Substitutions in a minibinder against immunity protein 7

The target was immunity protein 7 of a polymorphic toxin system from Thermomonosporaceae.

Target sequence: MAEWALRAETAAGRSYDAPNEALLLRLLGELGPGNQFLVVDRLDAPNDQHYMQIYRELDGTYTIEYRTGAADQHFETGAADLRQTFTVLTGWATGSPDWREGHDWRQWPVP

Starting binder sequence: EEELKKELNEKLKKLYDEYKDLLTKNAKKISDSDFRRYKKLYDKQYYAVKEGEGMSIEEIEKIIETAEKAIKEMEEIIKQ

Folding the sequences together gives this model.
């Protein structure tokens, strides 16, 4: 697997450097009550303003946020299940040009 | 104890609304690093509001205290 220059951090307080796809899938699967969100930072970015954050909602759906450098470059969408969420996360992590497709991204905060 | 917890959850929801308003309306007036820090605290409030029943009174009180301090800090930064 490609080694990503990322750091993953969970609501439960665990931190993981250079996570691979299998670890990211595991961390998403562990989201739930008491461990509600995952934050993945780009370590090769010029500052700490380049990240994706994933929330598992109480109804079992996901909320995904990403930020690309500034407060006005912060967006949010919903995802119905783990598979959709994992596809977005890995697409974002690898820099796939189509990782946003299939979702209605709205500027955070959503009204 | 349950009366107190209900009062604390109501206060937390009010702080959550105030915090969200400050953070979103003033994002351009605070540094990106400060925004990241205050967004993390906002996220903790978001989950505390949703999970209130699953949290102890002490946990809720600590989140409220941290949120109140952060609101004052943001207001001072914005005042410049």
């Amino acid at each position: 697997m490609a080694e990503w220059a990322l750091r993953a951090e969970t609501a439960a307080g665990r931190s993981y450097d250079a996570p691979n796809e299998a670890l990211l899938l595991r961390l998403l699967g562990e989201l739930g009550p008491g461990n509600q969100f995952l934050v993945v930072d780009r370590l090769d970015a010029p500052n700490d303003q380049h990240y994706m954050q994933i929330y598992r909602e109480l109804d079992g759906t996901y909320t995904i946020e990403y930020r690309t450098g500034a407060a006005d470059q912060h967006f949010e969408t919903g995802a119905a299940d783990l598979r959709q969420t994992f596809t977005v996360l890995t697409g974002w992590a690898t820099g796939s040009p189509d990782w946003r497709e299939g979702h209605d991204w709205r500027q955070w905060p959503v009204p | 104890e349950e009366e107190l917890k209900k009062e604390l959850n109501e206060k937390l929801k009010k702080l959550y609304d105030e915090y969200k308003d400050l953070l979103t309306k003033n994002a351009k007036k605070i540094s990106d690093s400060d925004f990241r820090r205050y967004k993390k605290l906002y996220d903790k409030q978001y989950y505390a509001v949703k999970e209130g029943e699953g949290m102890s009174i002490e946990e809720i009180e600590k989140i409220i205290e941290t949120a109140e301090k952060a609101i004052k800090e943001m207001e001072e930064i914005i005042k410049q």

All structures and binding effects described here were inferred by computation, and none was measured.

The first candidate carried D43N, and predicted binding was reduced. In the binder's second helix, D43 had hydrogen-bonded to target strand residues Q53 and Y55, despite lying near the negative E65. Asparagine removed that charge conflict, yet no reliable bound arrangement emerged, suggesting that the carboxylate mattered as a hydrogen-bond acceptor. The starting sequence remained the working design.

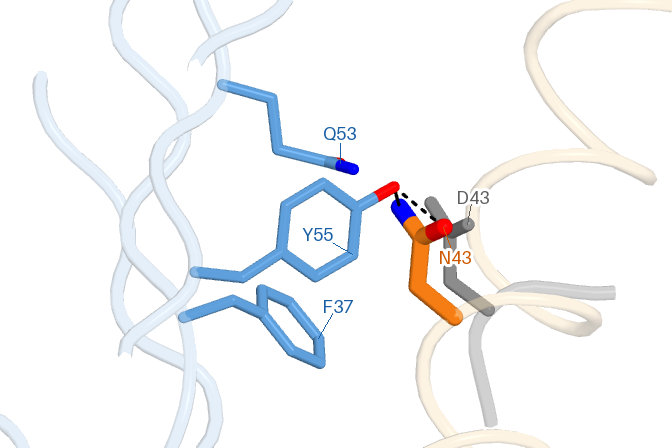
D43N near target F37, Q53 and Y55, with the old side chain in gray, the new one in orange and target residues in blue. Each close-up shows one of several predicted models, with close polar atoms joined by dashes; only those that persist from model to model count as bonds in the text.

With D32Y+R36V, computed binding went down. Both second-helix residues had formed salt bridges, D32 with target R67 and R36 with target D41. R36 had also hydrogen-bonded to the target's D48 backbone and rested against its Y51. Neutral replacements could not keep the charge pairs, which may explain why the complex became uncertain, though neither substitution could be blamed alone.

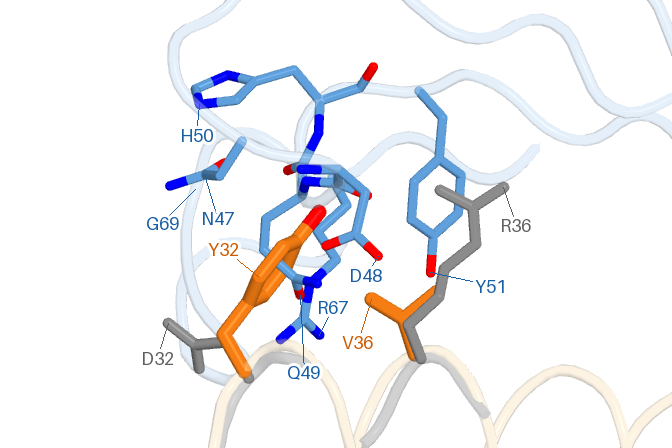
D32Y+R36V overlaid on the earlier design's pose, near target D48, Q49, Y51 and R67.

K39V gave a predicted loss. From the middle of the second helix, the lysine had paired with target E65, hydrogen-bonded to Y55 and lain against W108. Valine lacks both the reach and the charge for this, and the candidate could not be placed dependably on the target.

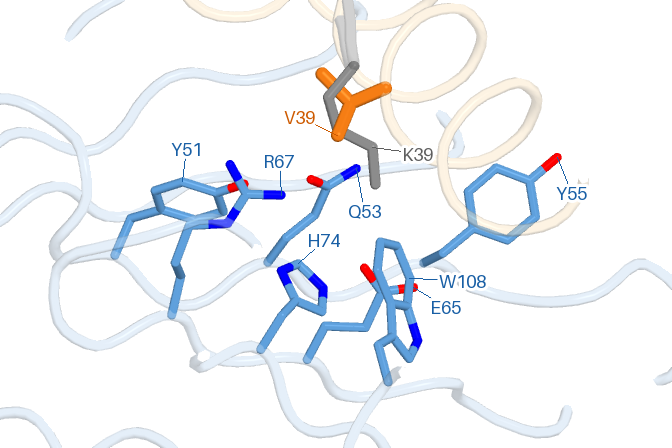
K39V beside target Y55, E65 and W108.

For S33Y+R36M, predicted binding was reduced. Binder S33 had only grazed target Q49, so the more obvious sacrifice was R36. Methionine is long and flexible but cannot form a salt bridge with target D41. The binding mode was unresolved, leaving the new tyrosine's effect unknown.

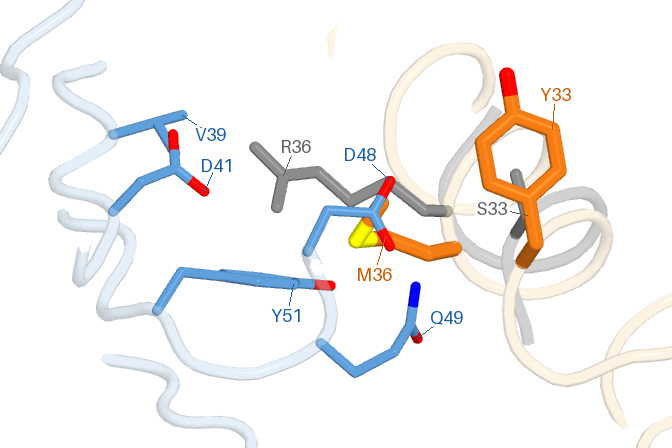
S33Y+R36M overlaid on the earlier design's pose, near target D41, D48, Q49 and Y51.

Computed binding went down with K39Y. A ring might in principle stack against target W108, but tyrosine could not replace the lysine's charge pairing with target E65, and no convincing complex formed. Since small and large neutral residues had both fared poorly, the positive charge probably mattered.

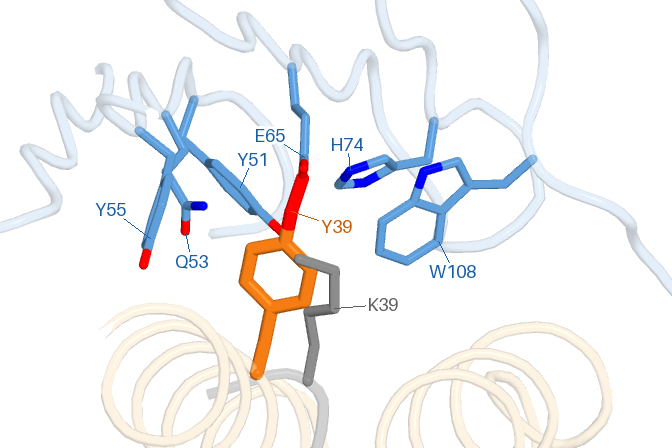
K39Y among target Y55, E65 and W108.

S33R+R36Y produced a predicted loss, with the binder's placement left uncertain. An arginine three positions earlier did not make up for the one that had reached target D41. Every candidate lacking R36 had now lost ground, which pointed to an anchoring role, although each had carried another substitution too.

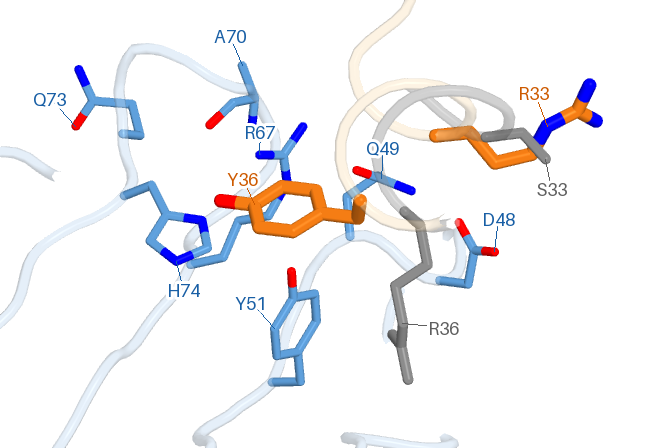
S33R+R36Y overlaid on the earlier design's pose, near target D48, Q49, Y51 and R67.

T24E+E51A left predicted binding essentially unchanged. In the first helix, glutamate rested against target W108 and P109 as threonine had. In the second, alanine gave up a hydrogen bond to target Q36 and merely brushed L58. Both positions seemed tolerant, and the working design stayed as it was.

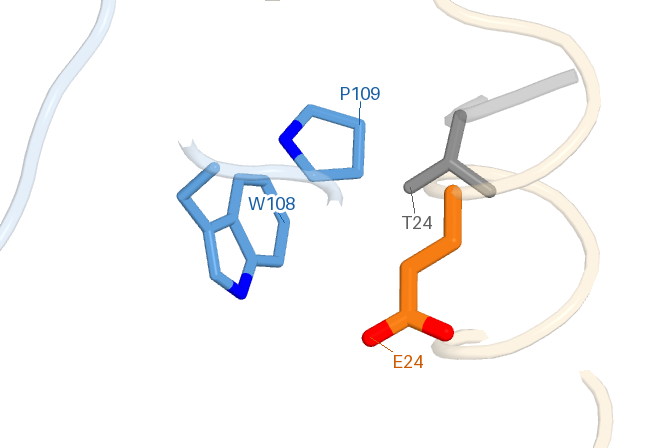
The T24E substitution beside target W108 and P109.

The candidate with F35L+Y47N showed a predicted loss. Binder F35 had lain against target R67 and W108, while Y47 had covered target Q36, F37 and Y55. Shrinking both second-helix aromatics probably removed too much packing surface, but without a trustworthy model of the complex their contributions could not be separated.

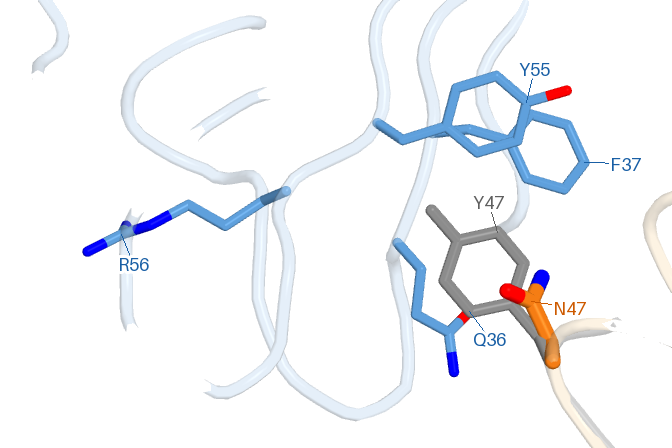
The Y47N substitution overlaid on the earlier design's pose, near target Q36, F37 and Y55.

Predicted binding was reduced by K39R+Y47P, and no bound orientation was well supported. Arginine preserved the positive charge that had faced target E65. Proline, however, removed the ring at binder position 47 and lacks the backbone NH a helix needs. It was the likelier culprit, though this was not isolated.

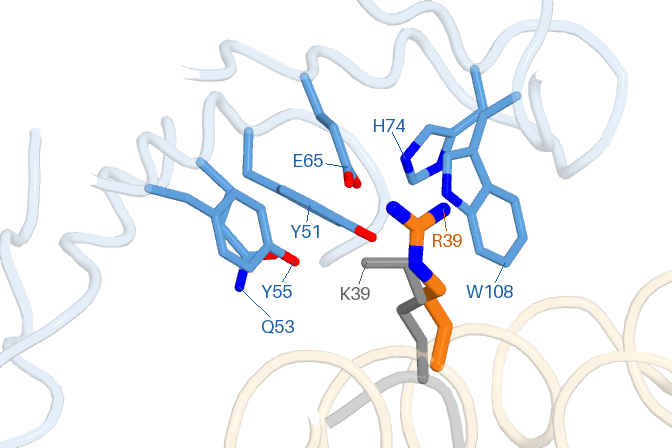
The K39R substitution overlaid on the earlier design's pose, near target Y55, E65 and W108.

E51Q made no appreciable difference to computed binding and was not kept. The glutamate's hydrogen bond to target Q36 gave way to packing against P33 and Q36. As with alanine earlier, the binder appeared not to need a negative charge beside this target loop.

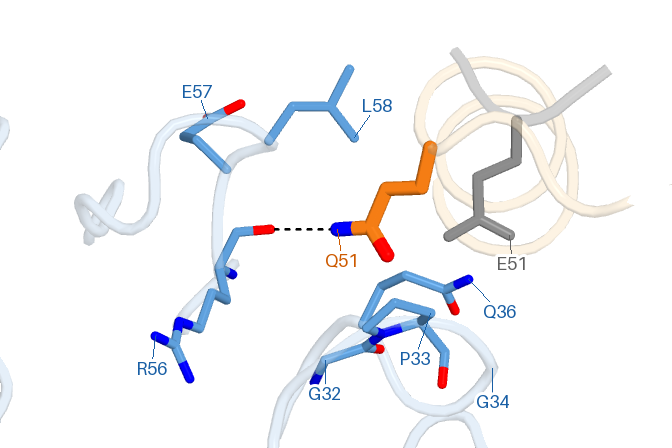
E51Q beside target P33, Q36 and L58.

With Y46R, predicted binding was improved. Tyrosine in the second helix had simply leaned on target Y55. Arginine kept that packing and added a salt bridge to target E57, so its long chain and charged tip seemed to suit an aromatic residue with an acidic neighbour. Binder K40 and K44 also settled against target F37, while D32 lost its backbone hydrogen bond to Q49. This candidate became the working design.

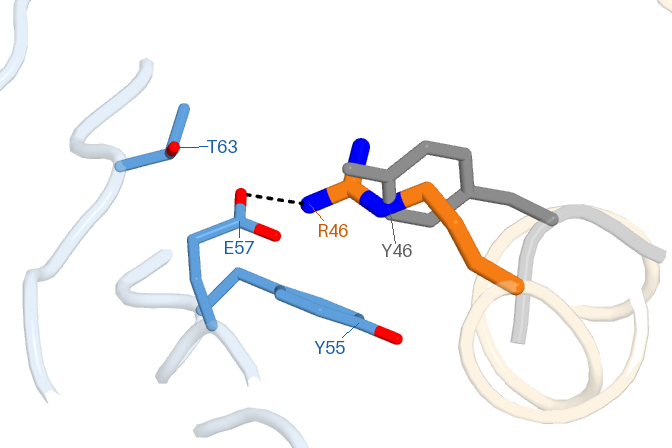
Y46R beside target Y55, E57 and T63.

K28Y brought a predicted gain. The first-helix lysine had scarcely reached target A71 and D72. Tyrosine packed against both and against P111, and hydrogen-bonded to Q107 and the P109 backbone. A broad ring with a polar tip apparently fitted between this loop and the target's C-terminal tail. Binder A27 also met target P109, and K28Y joined Y46R in the working design.

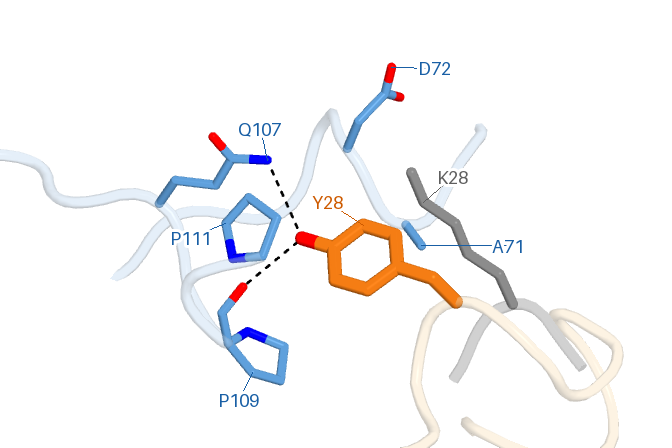
K28Y among target A71, D72, Q107, P109 and P111.

Computed binding went down for K39R+K50E. Arginine retained the lysine's contacts with target E65 and W108, and glutamate lay against target L58 as K50 had. With so much preserved, the contacts did not explain the loss, and neither substitution was carried forward.

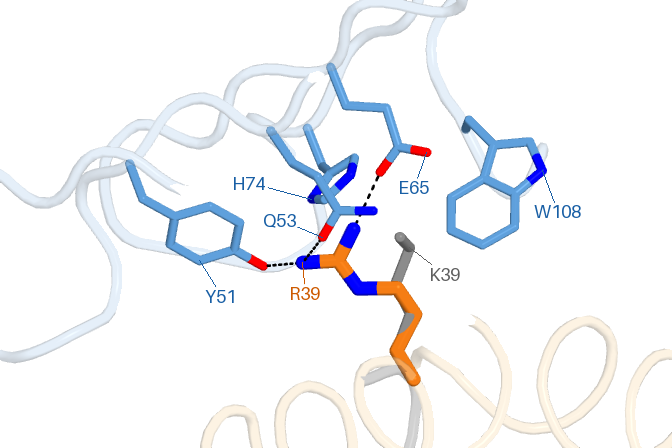
The K39R substitution among target Q53, E65 and W108.

Y47Q+E51N made computed binding go up. In the working design, Y47 had rested on target P33, Q36 and L58, and E51 on L58. Q47 instead hydrogen-bonded to the target backbone at G34 and Q36, and its own backbone bonded to Y55. N51 met target P33 and hydrogen-bonded to Q36. Amides plausibly suited this loop's available polar groups, and glutamine reaches farther than the asparagine tried earlier at 47. Credit belonged to the pair, and both entered the working design.

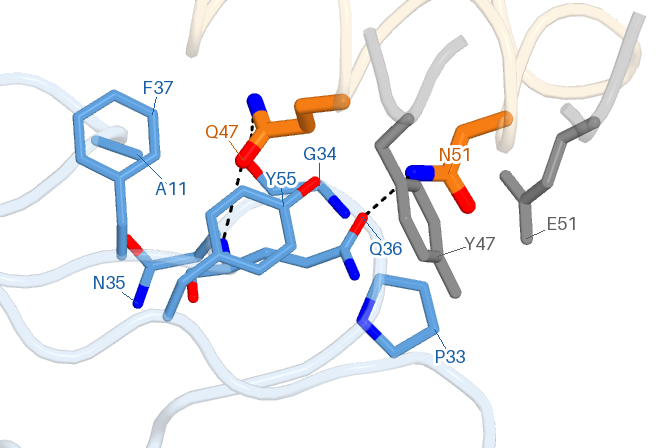
Y47Q+E51N beside target P33, G34, Q36 and Y55.

Predicted binding was improved by K50D. The lysine, late in the second helix, had by now only packed against target L58. Aspartate kept that contact and hydrogen-bonded to target Q36 and Y55, which apparently outweighed its closeness to the negative E57, already paired with binder R46. The longer glutamate had been tried only with K39R and before Y47Q+E51N, so it offered no clean comparison. K50D was added to the working design.

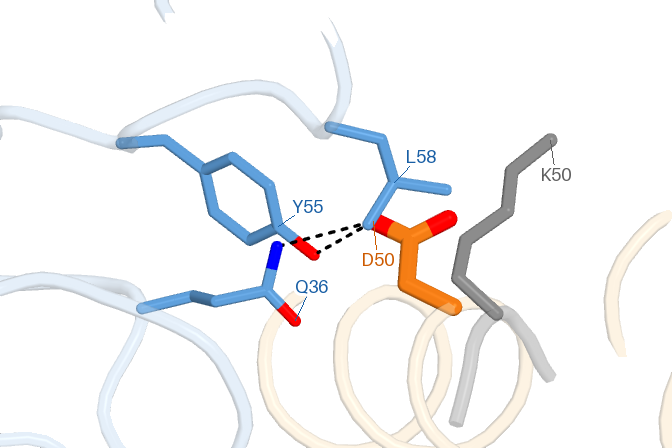
K50D beside target Q36, Y55 and L58.

D32V resulted in a predicted loss. Valine preserved the packing and backbone hydrogen bond with target Q49 but gave up the salt bridge to R67. First-helix contacts also shifted, with binder Y28 losing target A71 and Q107. Together with the earlier tyrosine candidate, this suggested that position 32 benefited from an acid, and aspartate stayed.

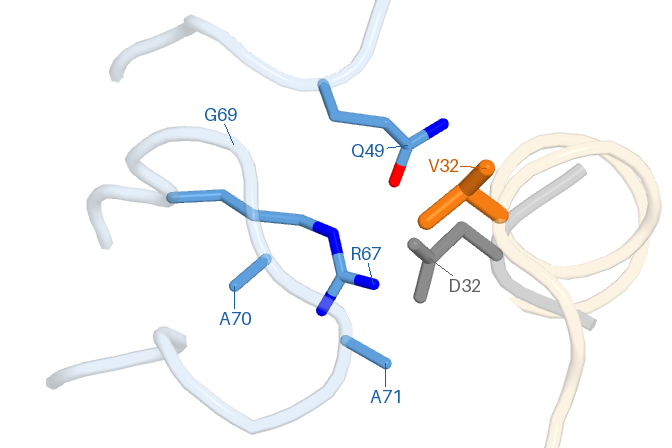
D32V near target Q49, R67 and A71.

After G54L, predicted binding was about the same. The binder's glycine had made no lasting target contact, and leucine only skimmed target P33. The added hydrophobic surface probably lay too far out to be buried, and the substitution was left behind.

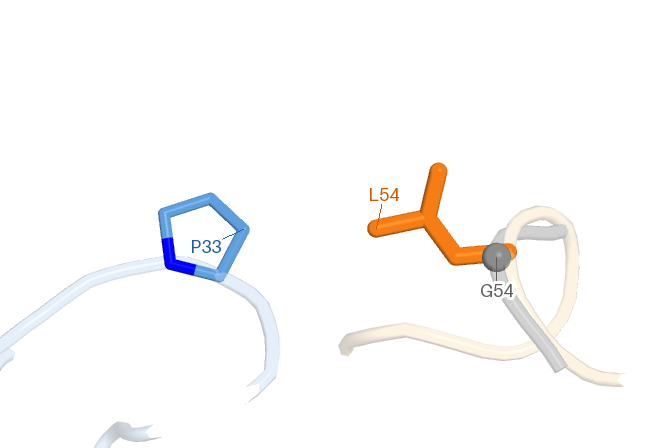
G54L near target P33.

S33D had no clear effect on computed binding. Serine had made only glancing contact with target Q49, and aspartate sat near the like-charged D48 without a new partner. This edge position was presumably exposed enough to tolerate the charge. The working design kept serine.

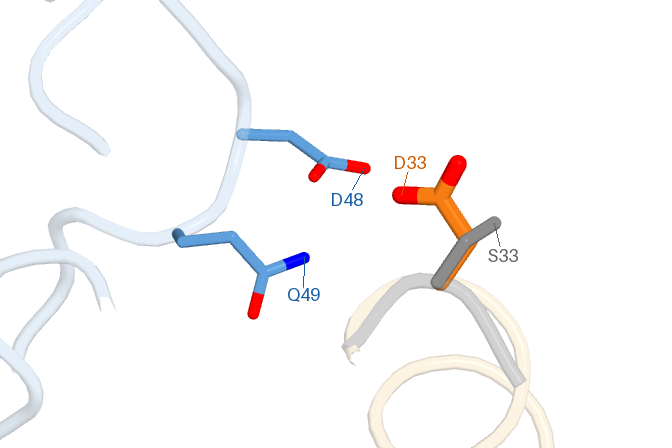
S33D near target D48 and Q49.

With A27V, predicted binding was effectively unchanged. Valine extended the first helix's packing from target P109 to W108, but neighbouring binder Y28 lost its contacts with P109 and P111. The extra bulk seemed to trade one set of contacts for another, so alanine remained.

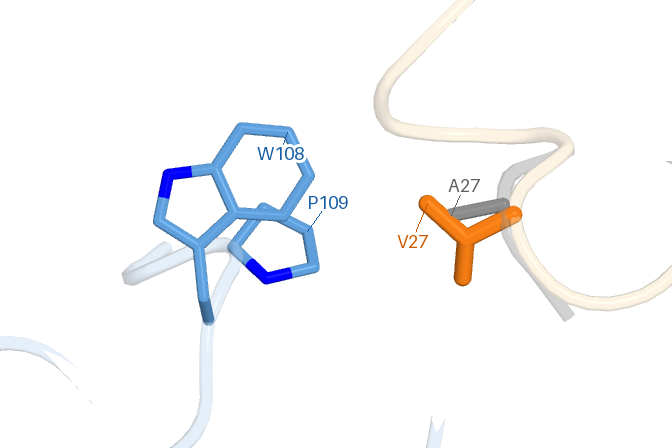
A27V beside target W108 and P109.

The best design overall carried K28Y+Y46R+Y47Q+K50D+E51N. Its predicted binding was greatly improved over the start, and its interface was modelled with confidence.

Final binder sequence: EEELKKELNEKLKKLYDEYKDLLTKNAYKISDSDFRRYKKLYDKQRQAVDNGEGMSIEEIEKIIETAEKAIKEMEEIIKQ

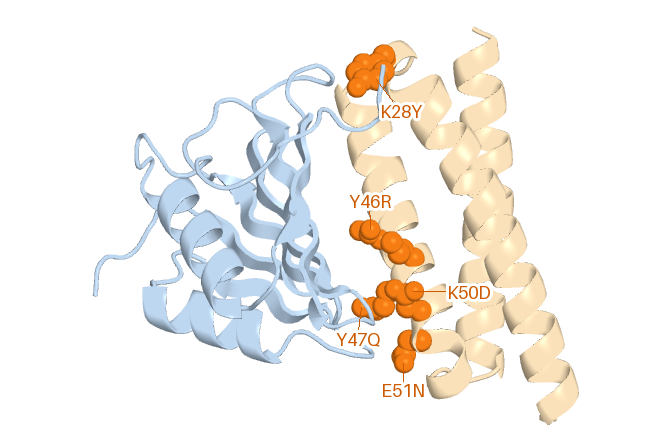
The whole final complex, with the target in pale blue, the binder in pale orange and side chains that differ from the start as orange spheres.

The predictions favored a second helix that matched the target's charges individually: an acid at binder position 32 for target R67, arginine at 36 for D41, lysine at 39 for E65 and W108, and arginine at 46 for Y55 and E57. They also favored aspartates at 43 and 50, hydrogen-bonding to target Q53 and to Q36 and Y55 respectively, despite nearby acids. Amides at 47 and 51, introduced together, suited the target loop from P33 to Q36. Around the target's tail, the preferred design used tyrosine at 28 for packing and hydrogen bonding, with T24, A27, F35 and Y42 supplying further packing against W108 or P109.

The predictions argued against neutral replacements at binder positions 32, 39 and 43 and, from paired substitutions only, against losing R36, shrinking F35 and Y47 together, or putting proline at 47. Added bulk at 27 or 54 and an acid at 33 offered no computed advantage. Predicted gains came where side chains combined close packing with a specific hydrogen bond or salt bridge.